The site on olivetolic acid cyclase, from Cannabis sativa, poses a mixed chemical problem: greasy side chains on helix and strand lie among charged ones, and a nanobody must accommodate both. The effects described here are plausible but untested predictions from a structural model.

Target: MAVKHLIILKFKDEITEAQKEEFFKTYVNLVNIIPAMKDVYWGKDVTQKNKEEGYTHIVEVTFESVETIQDYIIHPAHVGFGDVYRSFWEKLLIFDYTPRK

Starting nanobody: QVQLQESGGGLVQAGGSLRLSCAASGNGIILILMGWYRQAPGKERELVASILISGNTKYADSVKGRFTISRDNAKNTVYLQMNSLKPEDTAVYYCAALSYRLWLLHPLDLDENGYWGQGTQVTVSS

Co-folded model of the target and the binder:
């Protein structure tokens, strides 16, 4: 069963738009390096219905299973991304679900 | 829940060597970061060395070139090889670790958010 891995985030105030573009460009490129990652999308909150919560951006990744998420977590490219870029966010929300109709 | 168990401490003459080990046990938790802190009497606890699950390392300036951190990911075990020991290396050495979840939430501040061992005494005599 496919799993959707959602990352909803707020950047720290000092992070520039250029740095945010670098962040997402680098993250999206992980799909070319980490076999477990399928279909990466990201975007900004376009309706801002919950803007007081402070979250502004979302990333969506598809995995074939919960086990393949663990492969991604420990993959050197993902760990290296986190080591460089985890200082960019103020807070994260992560949600993993299996789509249903 | 993770439990950390240190071993390998003791008394050694200046210029000598010791190897510390720390084994982690617990259910299914990925330890992204493992490392060693030390605390001498009357001083604050300080980072000695840390190692990411990827193999990347960091060292305090005072130990660079003398100490080597390594880990065996299959055994969830971290090691500190301590060479050319000096009296100022005398301290209680603590094993520490961060899970993936905790690593995402905060930088490398293990004191507030990490798992800790009970400590092992290292004493370097002149």
């Amino acid at each position: 069963m496919a799993v959707k891995h959602l990352i909803i985030l707020k950047f720290k105030d000092e992070i520039t738009e250029a740095q945010k573009e670098e962040f997402f460009k680098t993250y999206v490129n992980l799909v070319n390096i980490i076999p477990a990652m399928k279909d990466v999308y990201w975007g900004k909150d376009v309706t801002q219905k919950n803007k007081e919560e402070g979250y502004t951006h979302i990333v969506e990744v598809t995995f074939e299973s919960v086990e393949t998420i663990q492969d991604y977590i420990i993959h050197p490219a993902h760990v290296g991304f986190g080591d460089v870029y985890r200082s960019f966010w103020e807070k994260l929300l992560i949600f993993d679900y299996t789509p249903r109709k | 829940q993770v439990q950390l168990q240190e071993s390998g401490g003791g008394l050694v003459q200046a210029g000598g060597s010791l190897r510390l080990s720390c084994a982690a046990s617990g259910n299914g938790i990925i330890l992204i970061l493992m490392g060693w802190y030390r605390q001498a009497p009357g001083k604050e606890r300080e980072l000695v060395a840390s190692i990411l699950i990827s193999g990347n390392t960091k060292y305090a300036d005072s130990v660079k070139g003398r100490f080597t951190i390594s880990r065996d990911n299959a055994k969830n075990t971290v090691y500190l090889q301590m060479n050319s020991l000096k009296p100022e290396d005398t301290a209680v050495y603590y094993c520490a670790a961060l899970s993936y979840r905790l690593w995402l939430l905060h930088p490398l501040d293990l004191d507030e958010n990490g798992y800790w061992g009970q400590g092992t005494q290292v004493t370097v005599s002149s």

Numbering is sequential along each chain, rather than by an antibody scheme. Every change is made in the binder's current lead, initially the starting design.

## Trial 1

What follows from Y to N at position 100 and P to V at 107, both in CDR3? Y100 rests against target I73 and hydrogen-bonds to target H78; P107 grazes target R86.

Prediction: The pair is severely damaging, leaving no dependable placement. Losing the aromatic ring may matter, but neither change is isolated.

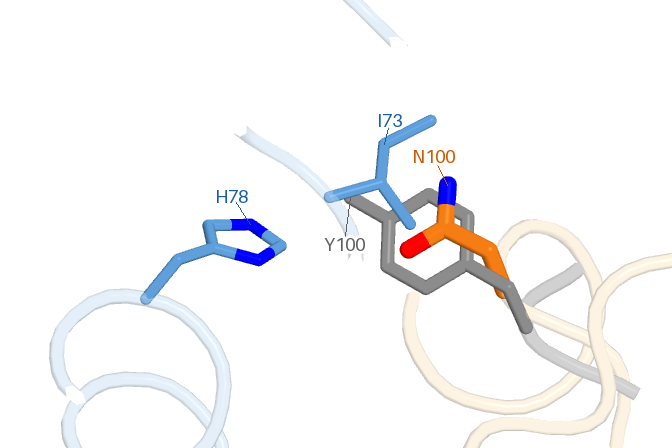
Y100N beside I73 and H78, with the old side chain gray, the new orange and target residues blue. These views use one predicted model apiece and draw its polar contacts as dashes; a bond that most other predictions lack is treated as absent in the text.

## Trial 2

How does W to H at position 103 fare? This CDR3 tryptophan covers target V79, G82, D83 and R86, and its backbone hydrogen-bonds to R86.

Prediction: Binding is far less likely, and the model cannot dock the variant reliably. Histidine is probably too small and polar for this stretch of helix.

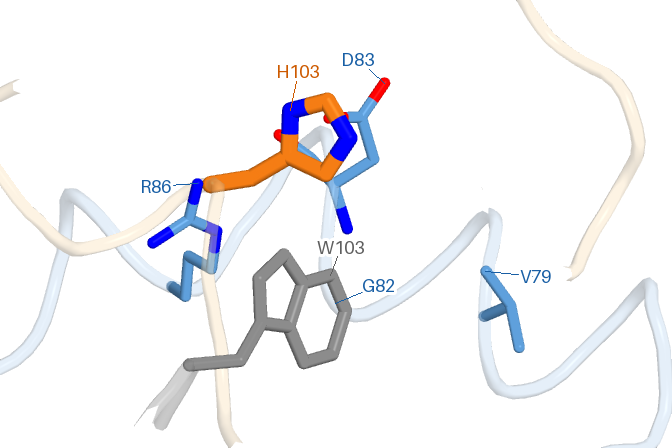
W103H overlaid on the earlier pose, with target V79, G82, D83 and R86.

## Trial 3

What about I to N at position 30, where CDR1 leans on target Q70 and I74?

Prediction: The change is very harmful, and the pose becomes uncertain. An amide presumably suits the greasy I74 poorly.

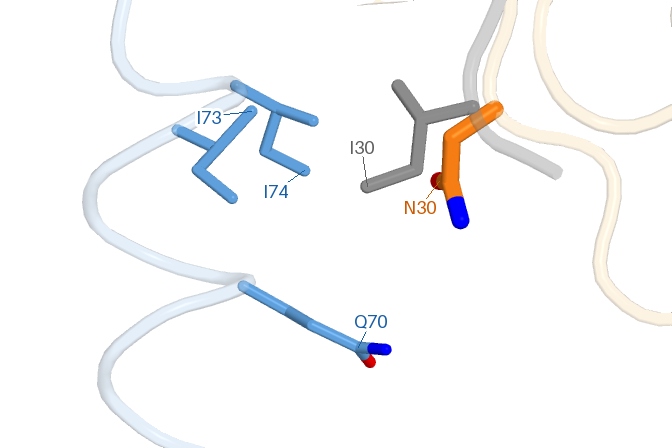
I30N overlaid on the earlier pose, with target Q70, I73 and I74.

## Trial 4

What do H to P at position 106 and L to F at 108 do? In CDR3, H106 makes a backbone hydrogen bond to target R86, which L108 only brushes.

Prediction: The pair is helpful and becomes the current lead. F108 lies against target R86 and S87, P106 skims target W89 and E90, and binder I30 gains target I73. Added packing and a stiffer loop may both contribute.

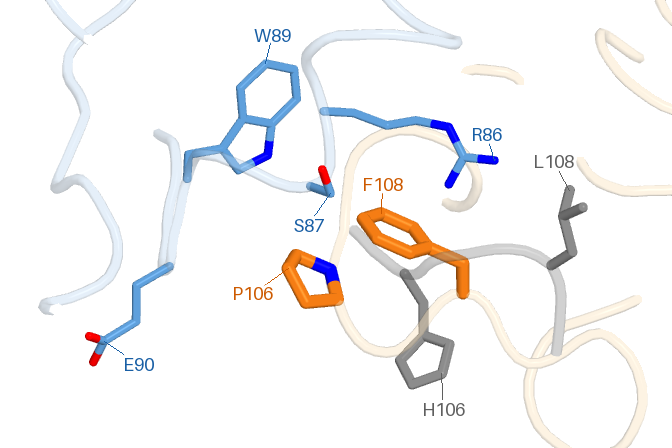
H106P and L108F with target R86, S87, W89 and E90.

## Trial 5

How does I to M at position 32 fare? This CDR1 residue lightly touches target I73 and V79.

Prediction: It scores far below the current lead, without a trustworthy pose. Such faint contacts do not explain the drop; branched isoleucine may help shape the loop.

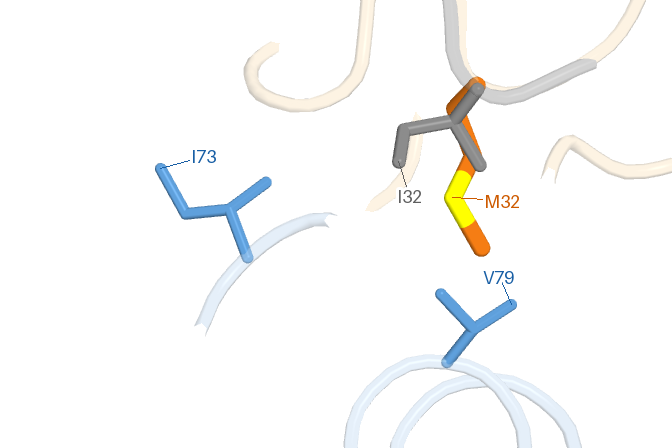
I32M overlaid on the earlier pose, with target I73 and V79.

## Trial 6

What follows from Y to D at position 100 and P to Y at 106? Y100 engages target I73 and H78, while P106 skims target W89 and E90.

Prediction: Together they are very harmful, and no reliable complex emerges. A charge beside I73 could be costly, though position 106 may share the blame.

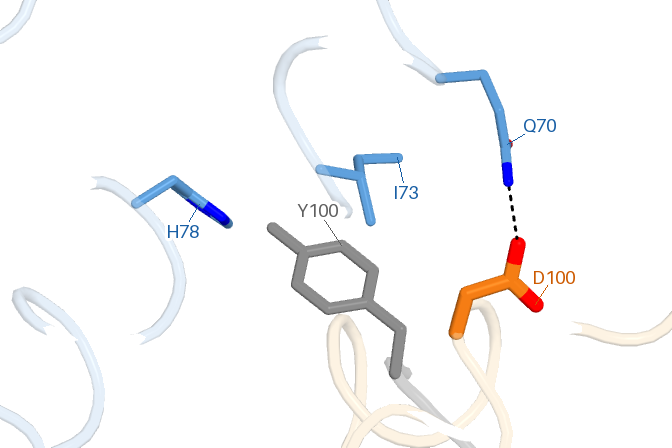
Y100D with target Q70, I73 and H78.

## Trial 7

What about N to G at position 113, a CDR3 residue with no lasting target contact?

Prediction: The change is advantageous and is kept. G113 also stays off the target, but binder D109 gains a salt bridge to target R86 as F108 stops packing there. Glycine may let the loop settle differently.

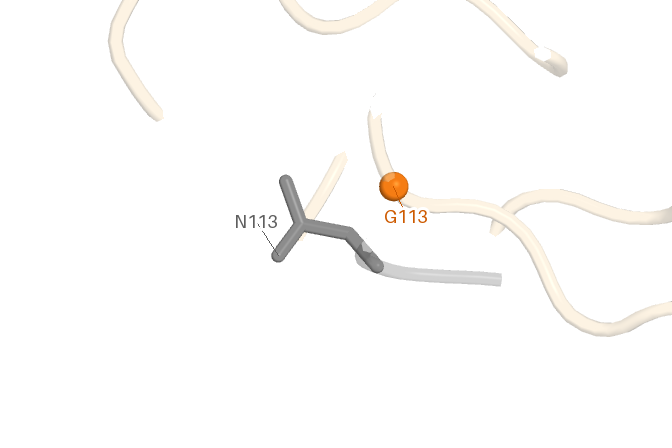
N113G, with no target residue close enough to draw.

## Trial 8

What do L to I at position 52 and W to H at 103 do? L52, in CDR2, sits against target V79 and D83, within the stretch W103 covers.

Prediction: The variant is much less likely to bind, by the model, and its placement is unresolved. H103 was damaging alone, so I52 cannot be judged.

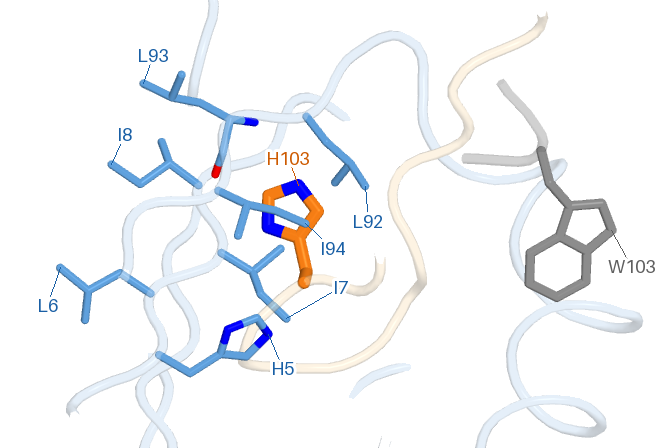
W103H overlaid on the earlier pose, with target H5, L6, I7, I8, L92, L93 and I94.

## Trial 9

How does F to V at position 108 fare? F108 now holds target R86 through a backbone hydrogen bond.

Prediction: Valine is severely damaging and leaves the docking in doubt. It could in principle make the same bond, so side-chain size or shape probably matters.

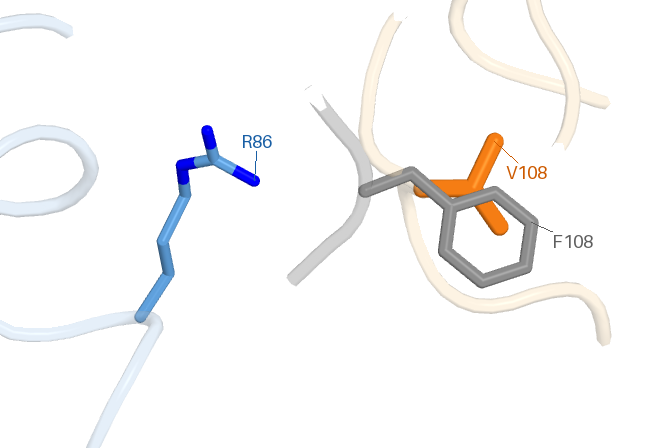
F108V overlaid on the earlier pose, with target R86.

## Trial 10

What about W to N at position 103, where tryptophan spans target V79, G82, D83 and R86?

Prediction: Asparagine scores far below the current lead, with no convincing pose. Like histidine, it probably lacks the broad nonpolar face needed here.

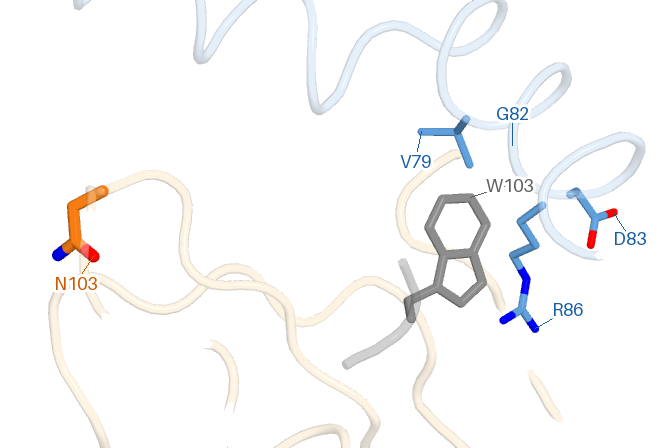
W103N overlaid on the earlier pose, with target V79, G82, D83 and R86.

## Trial 11

What follows from I to M at position 32 and I to L at 53? I32 grazes target I73 and V79; I53, in CDR2, meets target I74 and V79.

Prediction: The pair is harmful. M32 packs against V79, while L53 keeps only I74. Binder S54 loses target P76, and the D109 salt bridge disappears. The loops may have shifted, though why M32 does less harm in this design is unclear.

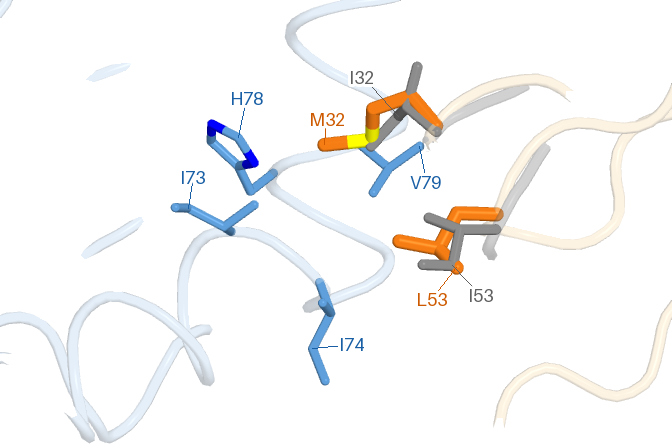
I53L and I32M with target I73, I74, H78 and V79.

## Trial 12

How does P to D at position 107 fare? The proline now rests on target R86.

Prediction: This variant is more likely to bind and becomes the current lead. D107 forms a salt bridge with target K12, while binder D109 loses its bridge to R86. The new charge pairing apparently outweighs the old.

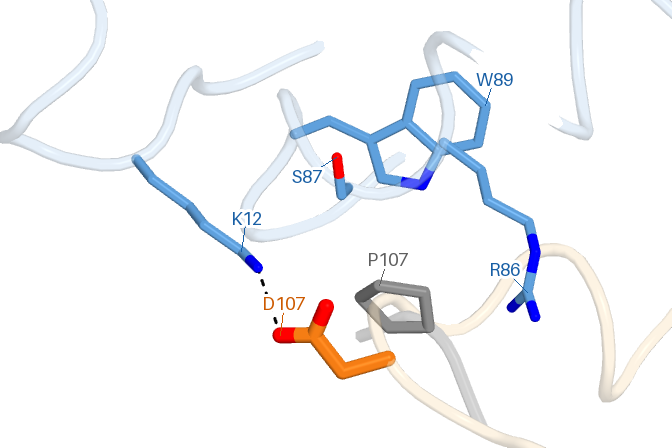
P107D with target K12, R86, S87 and W89.

## Trial 13

What about D to Y at position 107, the partner of target K12?

Prediction: Tyrosine scores below aspartate. It merely brushes target E90, and the lost salt bridge is the likely cost.

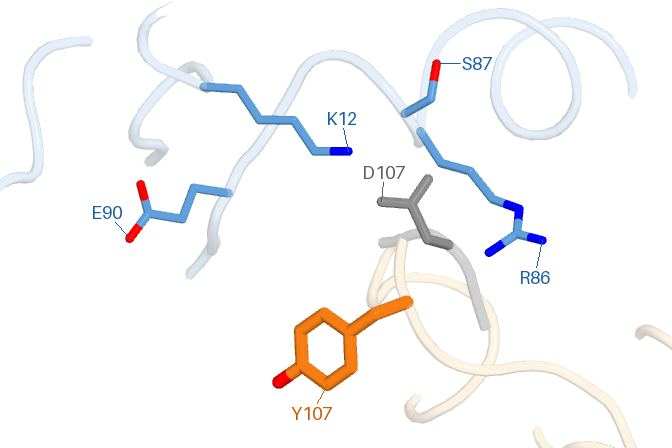
D107Y with target K12, R86, S87 and E90.

## Trial 14

What does L to F at position 104 do? This CDR3 leucine nestles against target W89 and L92, with a backbone hydrogen bond to W89.

Prediction: The change is very harmful. F104 keeps the bond but packs against target L92 and I94, and binder D107 loses target K12. The larger ring may displace the loop.

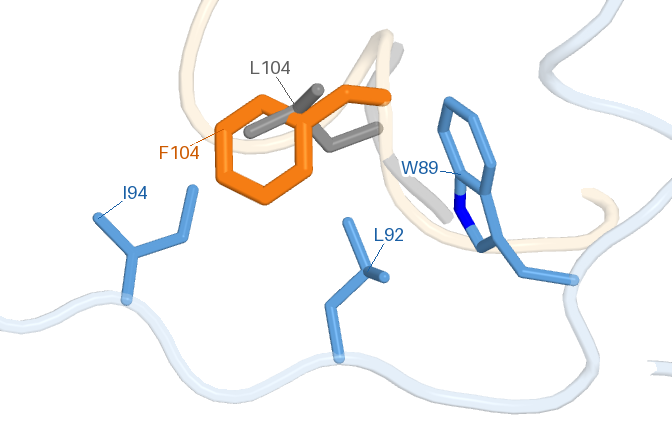
L104F with target W89, L92 and I94.

## Trial 15

How does S to N at position 54 fare? This CDR2 serine touches target P76 and V79.

Prediction: Asparagine is tolerated, scoring about level, and is not carried forward. It keeps both contacts and adds a hydrogen bond to the P76 backbone, which may only replace bonds to water.

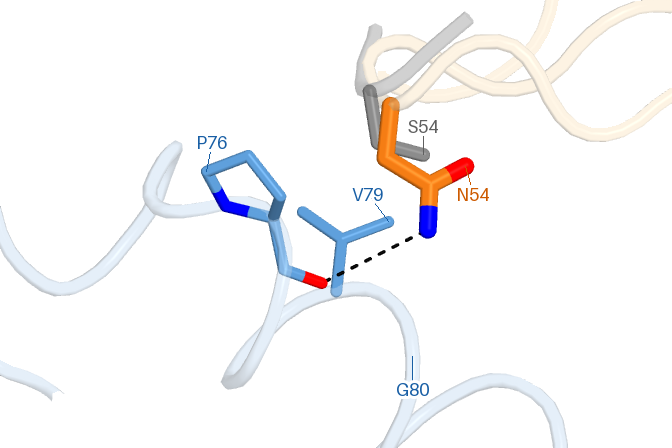
S54N with target P76, V79 and G80.

## Trial 16

What follows from L to G at position 52 and P to H at 106? L52 contacts target V79 and D83; P106 now lies against target W89 and E90.

Prediction: The pair is damaging. Neither new residue holds the target, and binder D107 switches from target K12 to R86. Binder L105 gains target L92, but binder I30 and S54 lose target I74 and V79, respectively. Lost packing at either changed position could be responsible.

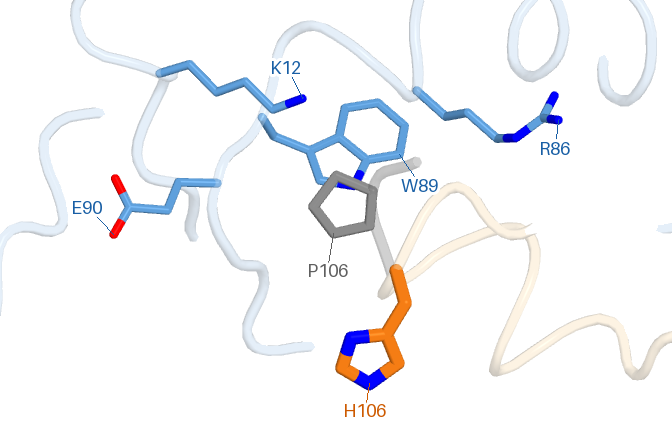
P106H with target K12, R86, W89 and E90.

## Trial 17

What about F to P at position 108, whose backbone hydrogen-bonds to target R86?

Prediction: Proline scores far below the current lead. It only grazes R86, and binder P106 loses target W89. Proline lacks a backbone NH and, like valine, may be too small to support the loop.

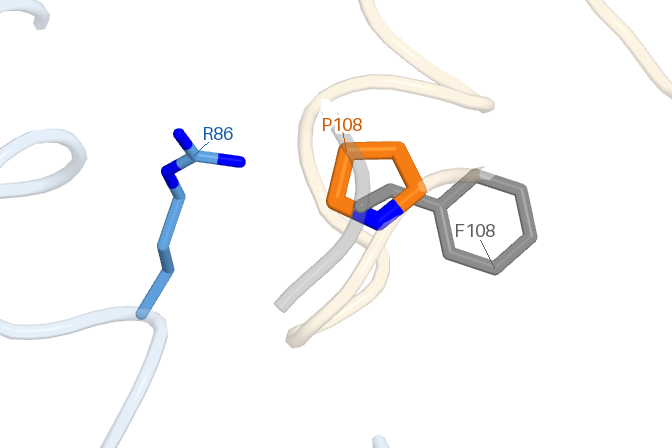
F108P with target R86.

## Trial 18

How does P to G at position 106 fare, where the ring meets target W89 and E90?

Prediction: Binding is less likely, by the model. G106 makes a backbone hydrogen bond to target R86, which apparently cannot replace proline's packing and rigidity.

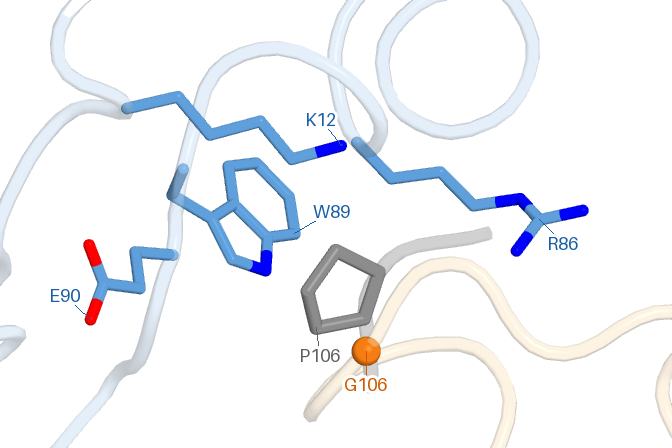
P106G with target K12, R86, W89 and E90.

## What the predictions favor

The best design comes from trial 12 and carries H106P, P107D, L108F and N113G. It scores far above the start, with a confidently modelled interface.

Final nanobody: QVQLQESGGGLVQAGGSLRLSCAASGNGIILILMGWYRQAPGKERELVASILISGNTKYADSVKGRFTISRDNAKNTVYLQMNSLKPEDTAVYYCAALSYRLWLLPDFDLDEGGYWGQGTQVTVSS

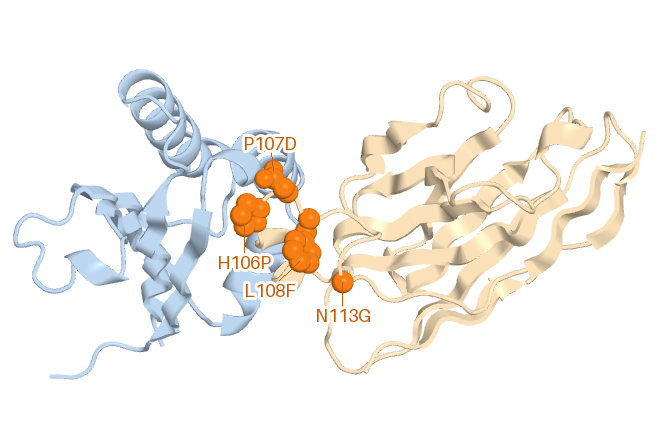
The final complex, target pale blue and binder pale orange, with changed side chains as orange spheres.

Against the target's helical surface, the predictions favor nonpolar and aromatic binder residues: I30 and I53 on I74, L52 on V79, Y100 on I73 and H78, and W103 from V79 to R86. Support is clearest for I30 and W103, which were changed alone. Binder position 54 accepts serine or asparagine.

Further along CDR3, they favor leucine at 104 against target W89 and L92, proline at 106, an acid at 107 for target K12, phenylalanine at 108 and glycine at 113, with backbone hydrogen bonds to target R86 and W89.

They argue against small polar residues at binder positions 30 and 103, methionine at 32, phenylalanine at 104, glycine at 106, tyrosine at 107, and valine or proline at 108.